Client: My target is a HypC/HybG/HupF family hydrogenase formation chaperone from Bacillota, and my binder is an antibody Fv.

The target sequence is: MCVAVPGKVIEVNPADNTCIVEVFGVTRRINTIMVGEVELGEYLIAHTGFAIEKLDLEEAMIRLKLWEEILSYADPGQVS

The starting antibody is: VH: QVQLQESGPGLVAPSQSLSITCTVSGFSLTEYGVNWVRQPPGKGLEWLGMISMFGSTFYNSALKSRLSISKDNSKSQVFLKMNSLHTDDTARYYCARREGAAFDYWGQGTTLTVSS VL: DIVLTQSPASLSASVGETVTITCRASGNVLNAVAWYQQKQGKSPQLLVYYASRLADGVPSRFSGSGSGTQYSLKINSLQPEDFGSYYCQHGLGLVSTFGGGTKLEIK

Where does it sit on the target?

Consultant: Numbering sequentially along each chain, the heavy chain meets a target helix bearing Met61, Leu64, Lys65 and Glu68. The light chain mainly covers target strand residues Ile10, Glu11, Glu22, Val26 and Thr27, and the turn at Phe24 and Gly25. The structures and binding effects are all predictions, so they may be mistaken.

Client: With that as the template, what does heavy-chain G100R do?

Consultant: It is predicted to be harmless but no gain, so the template stays. Gly100 in CDR-H3 only grazes target Glu22. Arginine could in principle pair with that acid, but it finds no lasting partner.

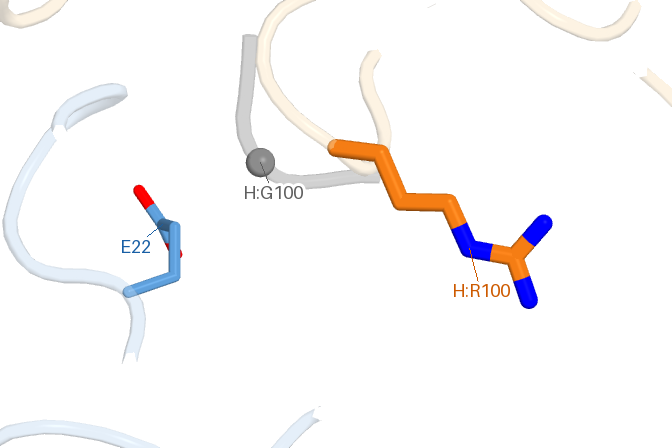
Heavy-chain G100R is shown near target Glu22, with the old residue gray, the new one orange and the target's residues blue. Each close-up shows one of several predicted models, with close polar atoms joined by dashes; the description keeps to bonds found in a majority of the models.

Client: And light-chain L94I?

Consultant: Predicted binding hardly moves, and leucine stays. In CDR-L3, Leu94 rests against target Phe24 and Glu68, whereas isoleucine meets target Leu71. Heavy-chain Ser56 also loses its packing against Glu68. One nonpolar contact may roughly compensate for the others.

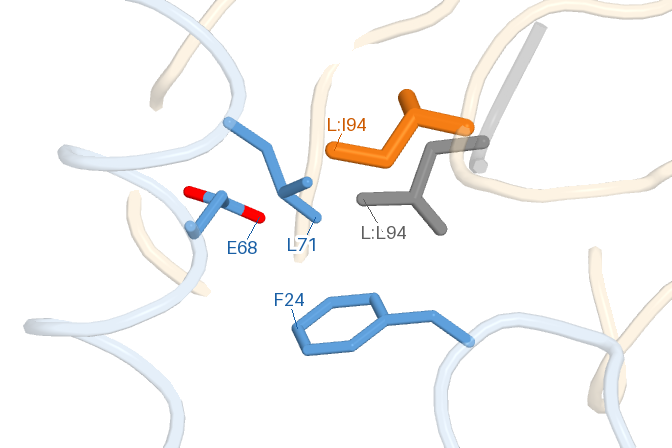
Light-chain L94I is shown with target Phe24, Glu68 and Leu71.

Client: What about heavy-chain F54Y+S56H?

Consultant: This design is predicted to diminish binding greatly and is dropped. In the template's CDR-H2, Phe54 lies against target Met61, Leu64 and Lys65, while Ser56 hydrogen-bonds to target Glu68. The variant cannot be placed reliably. Both substitutions add bulk and might crowd the helix, but this pair cannot separate their effects.

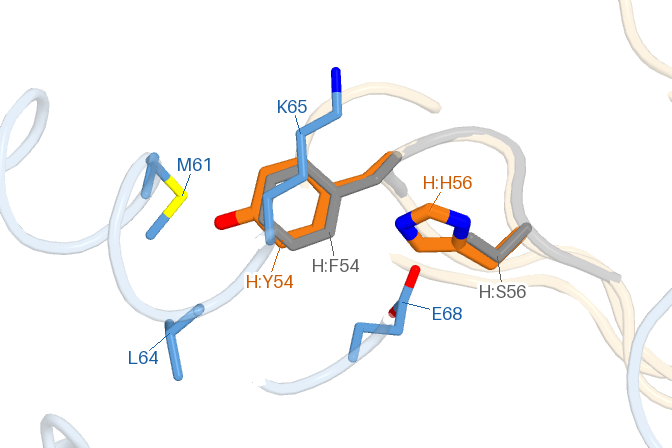
Heavy-chain F54Y+S56H is overlaid on the template's pose beside target Met61, Leu64, Lys65 and Glu68.

Client: How does heavy-chain F58R + light-chain G91L fare?

Consultant: It is predicted to boost binding and becomes the template. Heavy-chain Phe58 simply leans on target Glu68. Arginine, long and rich in hydrogen-bond donors, bonds to that residue's backbone and reaches target Ser72 and Gln78, though heavy-chain Ser56 loses its packing on Glu68. Light-chain position 91 only brushes target Phe24 and Gly25 either way. The contacts suggest a role for arginine, but the gain belongs to the pair.

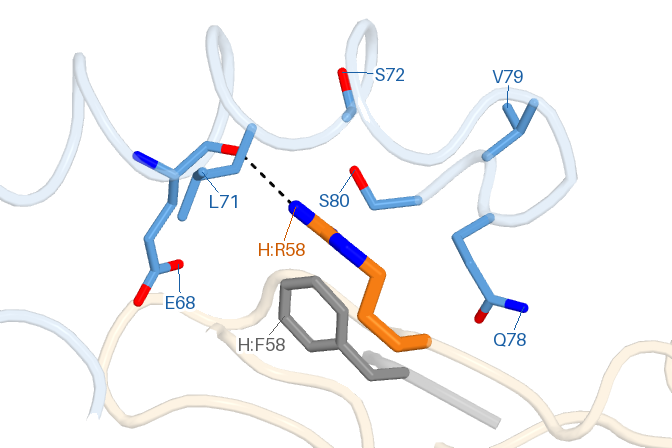
Heavy-chain F58R is shown with target residues including Glu68, Ser72 and Gln78.

Client: What happens with heavy-chain A101G?

Consultant: The substitution is predicted to be helpful and joins the template. Ala101 in CDR-H3 touches target Gly25, while glycine makes no persistent contact, so the contacts do not explain the gain. Perhaps glycine lets the loop settle with less strain.

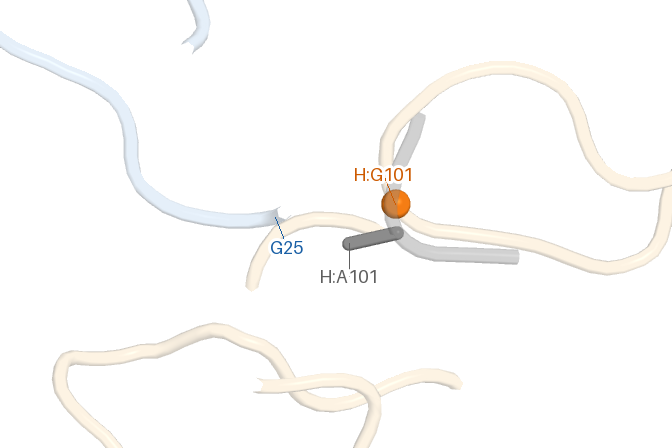
Heavy-chain A101G is shown beside target Gly25.

Client: And light-chain Y50M+V95N?

Consultant: That pair is predicted to be very harmful, so it is left out. Tyr50 in CDR-L2 spreads over target Ile10, Glu22 and Thr27, while Val95 in CDR-L3 just skims target Gln78. The variant has no trustworthy placement. Flexible methionine may replace the flat ring poorly, though the polar asparagine could contribute too.

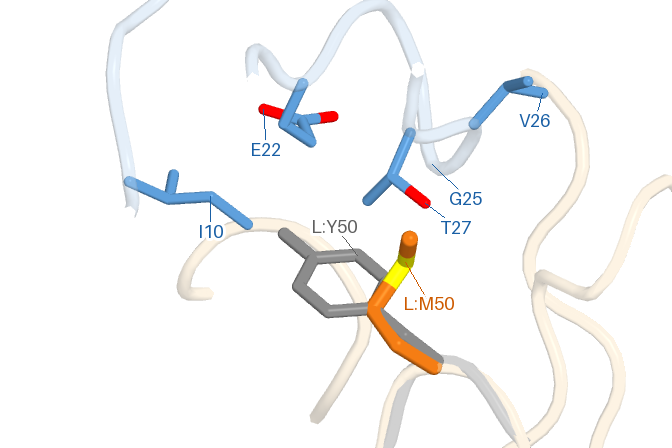
Light-chain Y50M is overlaid on the template's pose near target Ile10, Glu22 and Thr27.

Client: What does heavy-chain M53Q do?

Consultant: It is predicted to be neutral, and methionine stays. Met53 in CDR-H2 sits against target Met61, which the more polar glutamine scarcely reaches. That contact seems to contribute little.

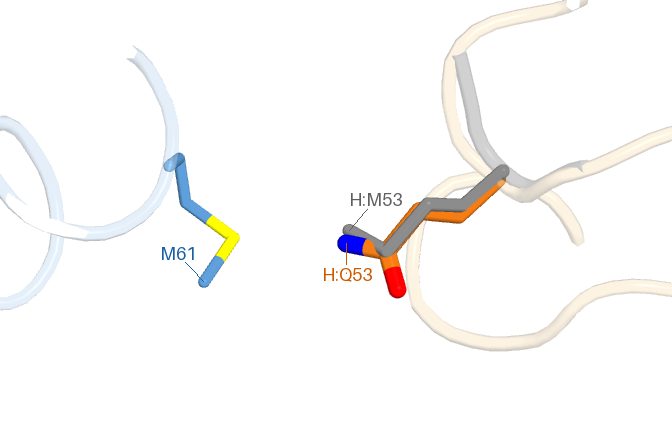
Heavy-chain M53Q is shown beside target Met61.

Client: How about heavy-chain T57S+R58T?

Consultant: The design is predicted to diminish binding and is not kept. Thr57 hydrogen-bonds to target Ser80, and Arg58 engages target Glu68, Ser72 and Gln78, but neither replacement holds a contact. The antibody shifts, and heavy-chain Phe54 and Lys64 lose their contacts with target Glu68 and Gly77, respectively. Threonine may be too short to stand in for arginine, although either substitution could matter.

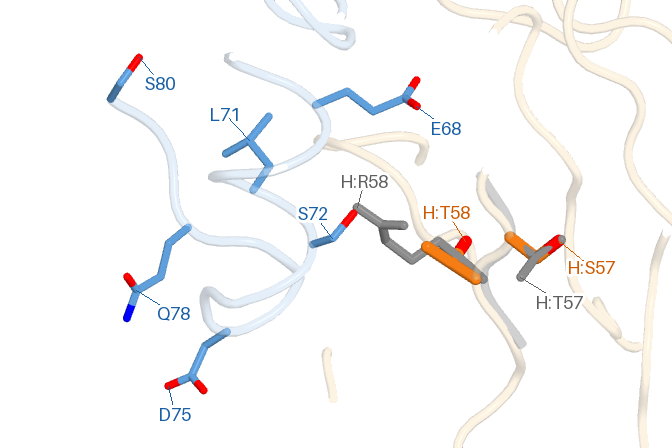
Heavy-chain T57S+R58T is shown with target residues including Glu68, Ser72, Gln78 and Ser80.

Client: And heavy-chain G100A + light-chain L30A?

Consultant: Together they are predicted to diminish binding sharply, so the template stands. Light-chain Leu30 in CDR-L1 nestles against target Val26, which alanine hardly reaches. Heavy-chain Ala100 loses glycine's faint contacts with target Glu22 and Gly25. Lost hydrophobic packing is a plausible cause, but so is an altered CDR-H3.

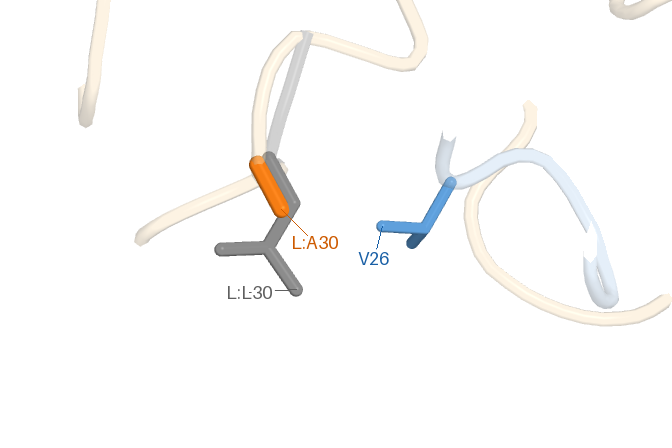
Light-chain L30A is shown beside target Val26.

Client: What about light-chain L30I?

Consultant: This one is predicted to be harmless, with no advantage to carry forward. Isoleucine covers target Val26 as leucine does, suggesting that either branched hydrophobic shape serves.

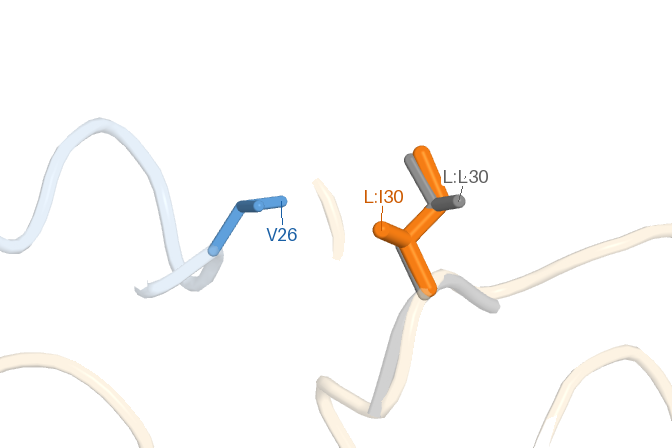
Light-chain L30I is shown beside target Val26.

Client: And heavy-chain S56N?

Consultant: Binding is predicted to stay about level, and serine remains. Both side chains can donate a hydrogen bond, and both make one to target Glu68, which probably explains the tolerance.

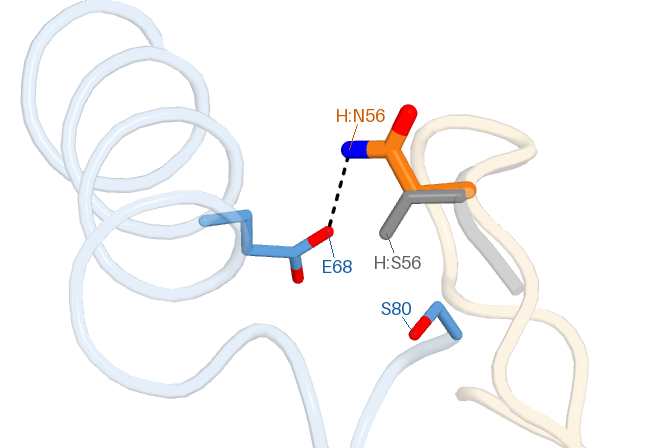
Heavy-chain S56N is shown with target Glu68 and Ser80.

Client: How does light-chain A32S+Y50R fare?

Consultant: It is predicted to be very harmful and is discarded. Ala32 in CDR-L1 rests on target Gly25, and serine hydrogen-bonds to that backbone. Arg50 keeps tyrosine's contacts with target Ile10 and Thr27, trades Glu22 for Ile20, and forms a salt bridge with Glu11. These attractive-looking contacts do not explain the loss. Possibly, stripping water from the new polar groups costs more than their bonds repay.

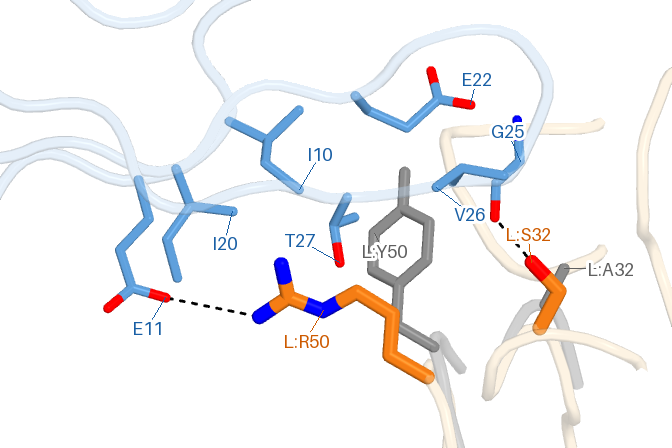
Light-chain A32S+Y50R is shown with target residues including Ile10, Glu11, Ile20, Glu22, Gly25 and Thr27.

Client: What does heavy-chain F54Y do alone?

Consultant: It is predicted to diminish binding severely, so phenylalanine stays. In this template Phe54 fits against target Met61, Leu64, Lys65 and Glu68, while the tyrosine design has no dependable pose. The only addition is a hydroxyl, which may lack room or a polar partner there. This substitution could therefore account for the F54Y+S56H result, leaving histidine's effect unknown.

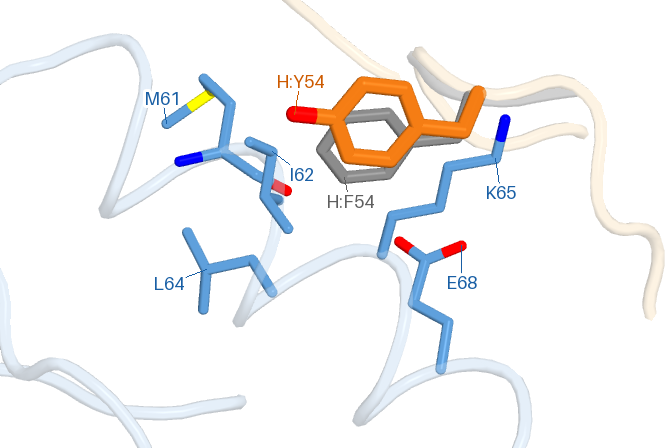
Heavy-chain F54Y is overlaid on the template's pose near target Met61, Leu64, Lys65 and Glu68.

Client: And heavy-chain Y59E + light-chain G93A?

Consultant: The pair is predicted to be harmful and is not adopted. Heavy-chain Tyr59 makes a backbone hydrogen bond to target Gln78, which glutamate does not keep. Heavy-chain Arg58 also lets go of Gln78, and heavy-chain Lys64 of target Gly77. Light-chain Ala93 retains glycine's backbone bond to target Phe24. The visible losses lie on the heavy chain, but neither substitution is isolated.

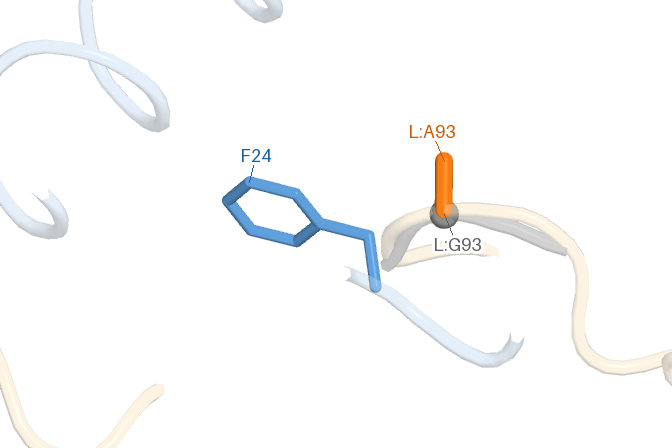
Light-chain G93A is shown beside target Phe24.

Client: What about light-chain L91V?

Consultant: It is predicted to make little difference, and leucine stays. Both residues only graze target Phe24 and Gly25, so there seems to be little direct contact to lose.

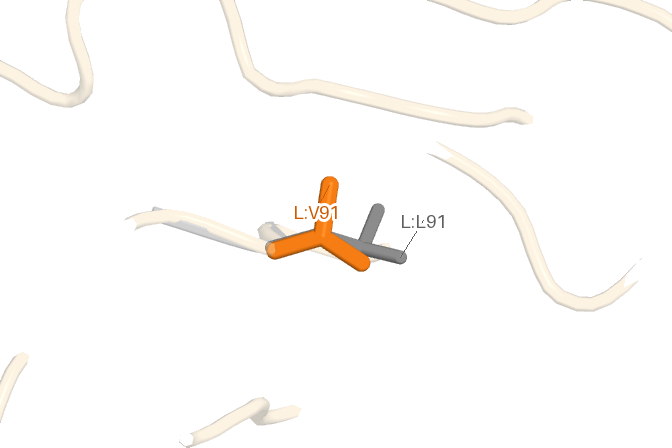
Light-chain L91V is shown, with no target residue near enough to draw.

Client: How about heavy-chain G100S?

Consultant: This substitution is predicted to be very harmful, so glycine stays. Faint contacts with target Glu22 and Gly25 give way to a faint one with Ile10, and heavy-chain Lys64 loses its bond to target Gly77. That hardly explains so large an effect, and neither does size, since arginine is tolerated in the starting template. The A101G now next door might make the loop more sensitive. This also cautions against blaming light-chain L30A alone for its paired result.

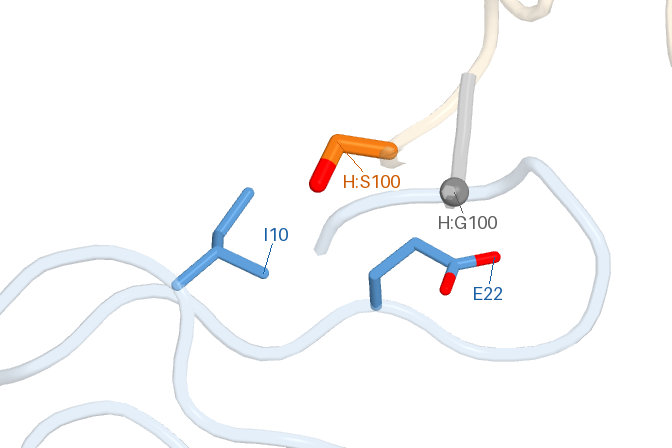
Heavy-chain G100S is shown with target Ile10 and Glu22.

Client: What happens with heavy-chain T57L + light-chain L92W?

Consultant: This design is predicted to boost binding and becomes the template. Light-chain Leu92 in CDR-L3 only brushes target Phe24 and Val26, whereas tryptophan's broad ring lies against Val26 and Pro76. Heavy-chain Leu57 gives up threonine's bond to target Ser80 and finds no firm contact. As the pose shifts, heavy-chain Ser56 regains its packing on target Glu68, while heavy-chain Arg58 and Lys64 release target Gln78 and Gly77. The added nonpolar contact may outweigh those losses, but the credit stays with the pair.

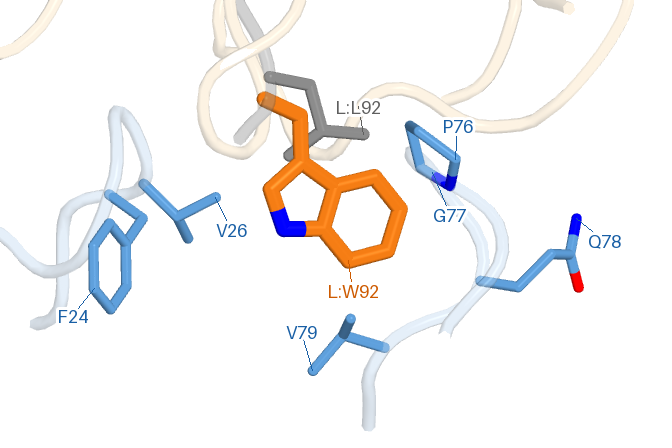
Light-chain L92W is shown with target residues including Phe24, Val26 and Pro76.

Client: And light-chain Y50W+R53D?

Consultant: It is predicted to diminish binding greatly and is set aside. Tyr50 covers target Ile10, Glu22, Gly25 and Thr27, and Arg53 forms a salt bridge with target Glu11. No reliable arrangement emerges for the variant. Aspartate would put a negative charge near that glutamate, and tryptophan may not fit tyrosine's space. Either could be responsible.

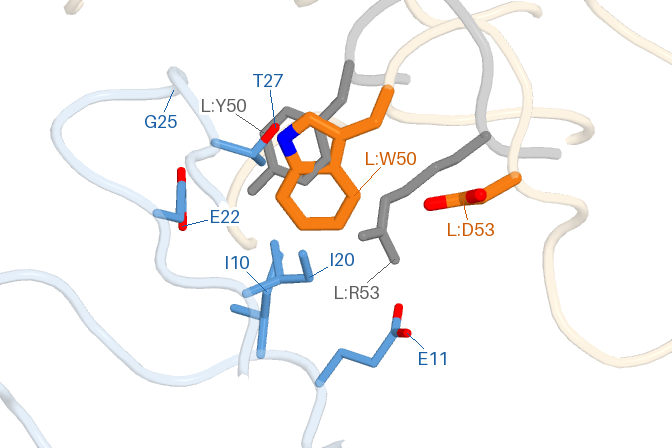
Light-chain Y50W+R53D is overlaid on the template's pose near target Ile10, Glu11, Glu22 and Thr27.

Client: Which design comes out best overall?

Consultant: The one with heavy-chain T57L+F58R+A101G and light-chain G91L+L92W, which is predicted to bind far better than the start and has a confidently modelled interface.

Its sequence is: VH: QVQLQESGPGLVAPSQSLSITCTVSGFSLTEYGVNWVRQPPGKGLEWLGMISMFGSLRYNSALKSRLSISKDNSKSQVFLKMNSLHTDDTARYYCARREGGAFDYWGQGTTLTVSS VL: DIVLTQSPASLSASVGETVTITCRASGNVLNAVAWYQQKQGKSPQLLVYYASRLADGVPSRFSGSGSGTQYSLKINSLQPEDFGSYYCQHLWGLVSTFGGGTKLEIK

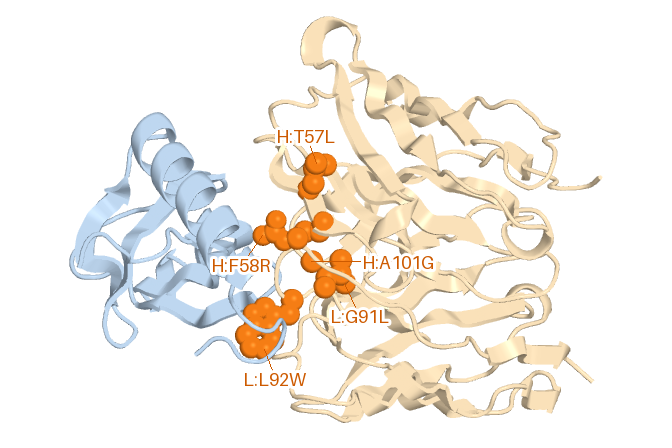
The whole final complex is shown with the target pale blue, the binder pale orange and the side chains that differ from the start as orange spheres.

Client: So what does this target want from a binder?

Consultant: Along the target helix, the predictions favor phenylalanine at heavy-chain 54 and small hydrogen-bond donors facing target Glu68: serine at heavy-chain 52, and serine or asparagine at 56. They also favor glycine at heavy-chain 101 and, on paired evidence, a long, hydrogen-bonding arginine at 58.

Across the strands and turn, they favor keeping light-chain Tyr50, with light-chain Arg53 opposite target Glu11 and light-chain Gly93 bonded to the backbone of target Phe24. Nonpolar side chains suit the rest: leucine or isoleucine at light-chain 30 and 94 and, again on paired evidence, tryptophan at 92, spanning target Val26 and Pro76.

The predictions argue most directly against tyrosine at heavy-chain 54 and serine at heavy-chain 100. Every design replacing light-chain Tyr50 is also predicted to bind much worse, even one that gains polar bonds, though each carries a second substitution.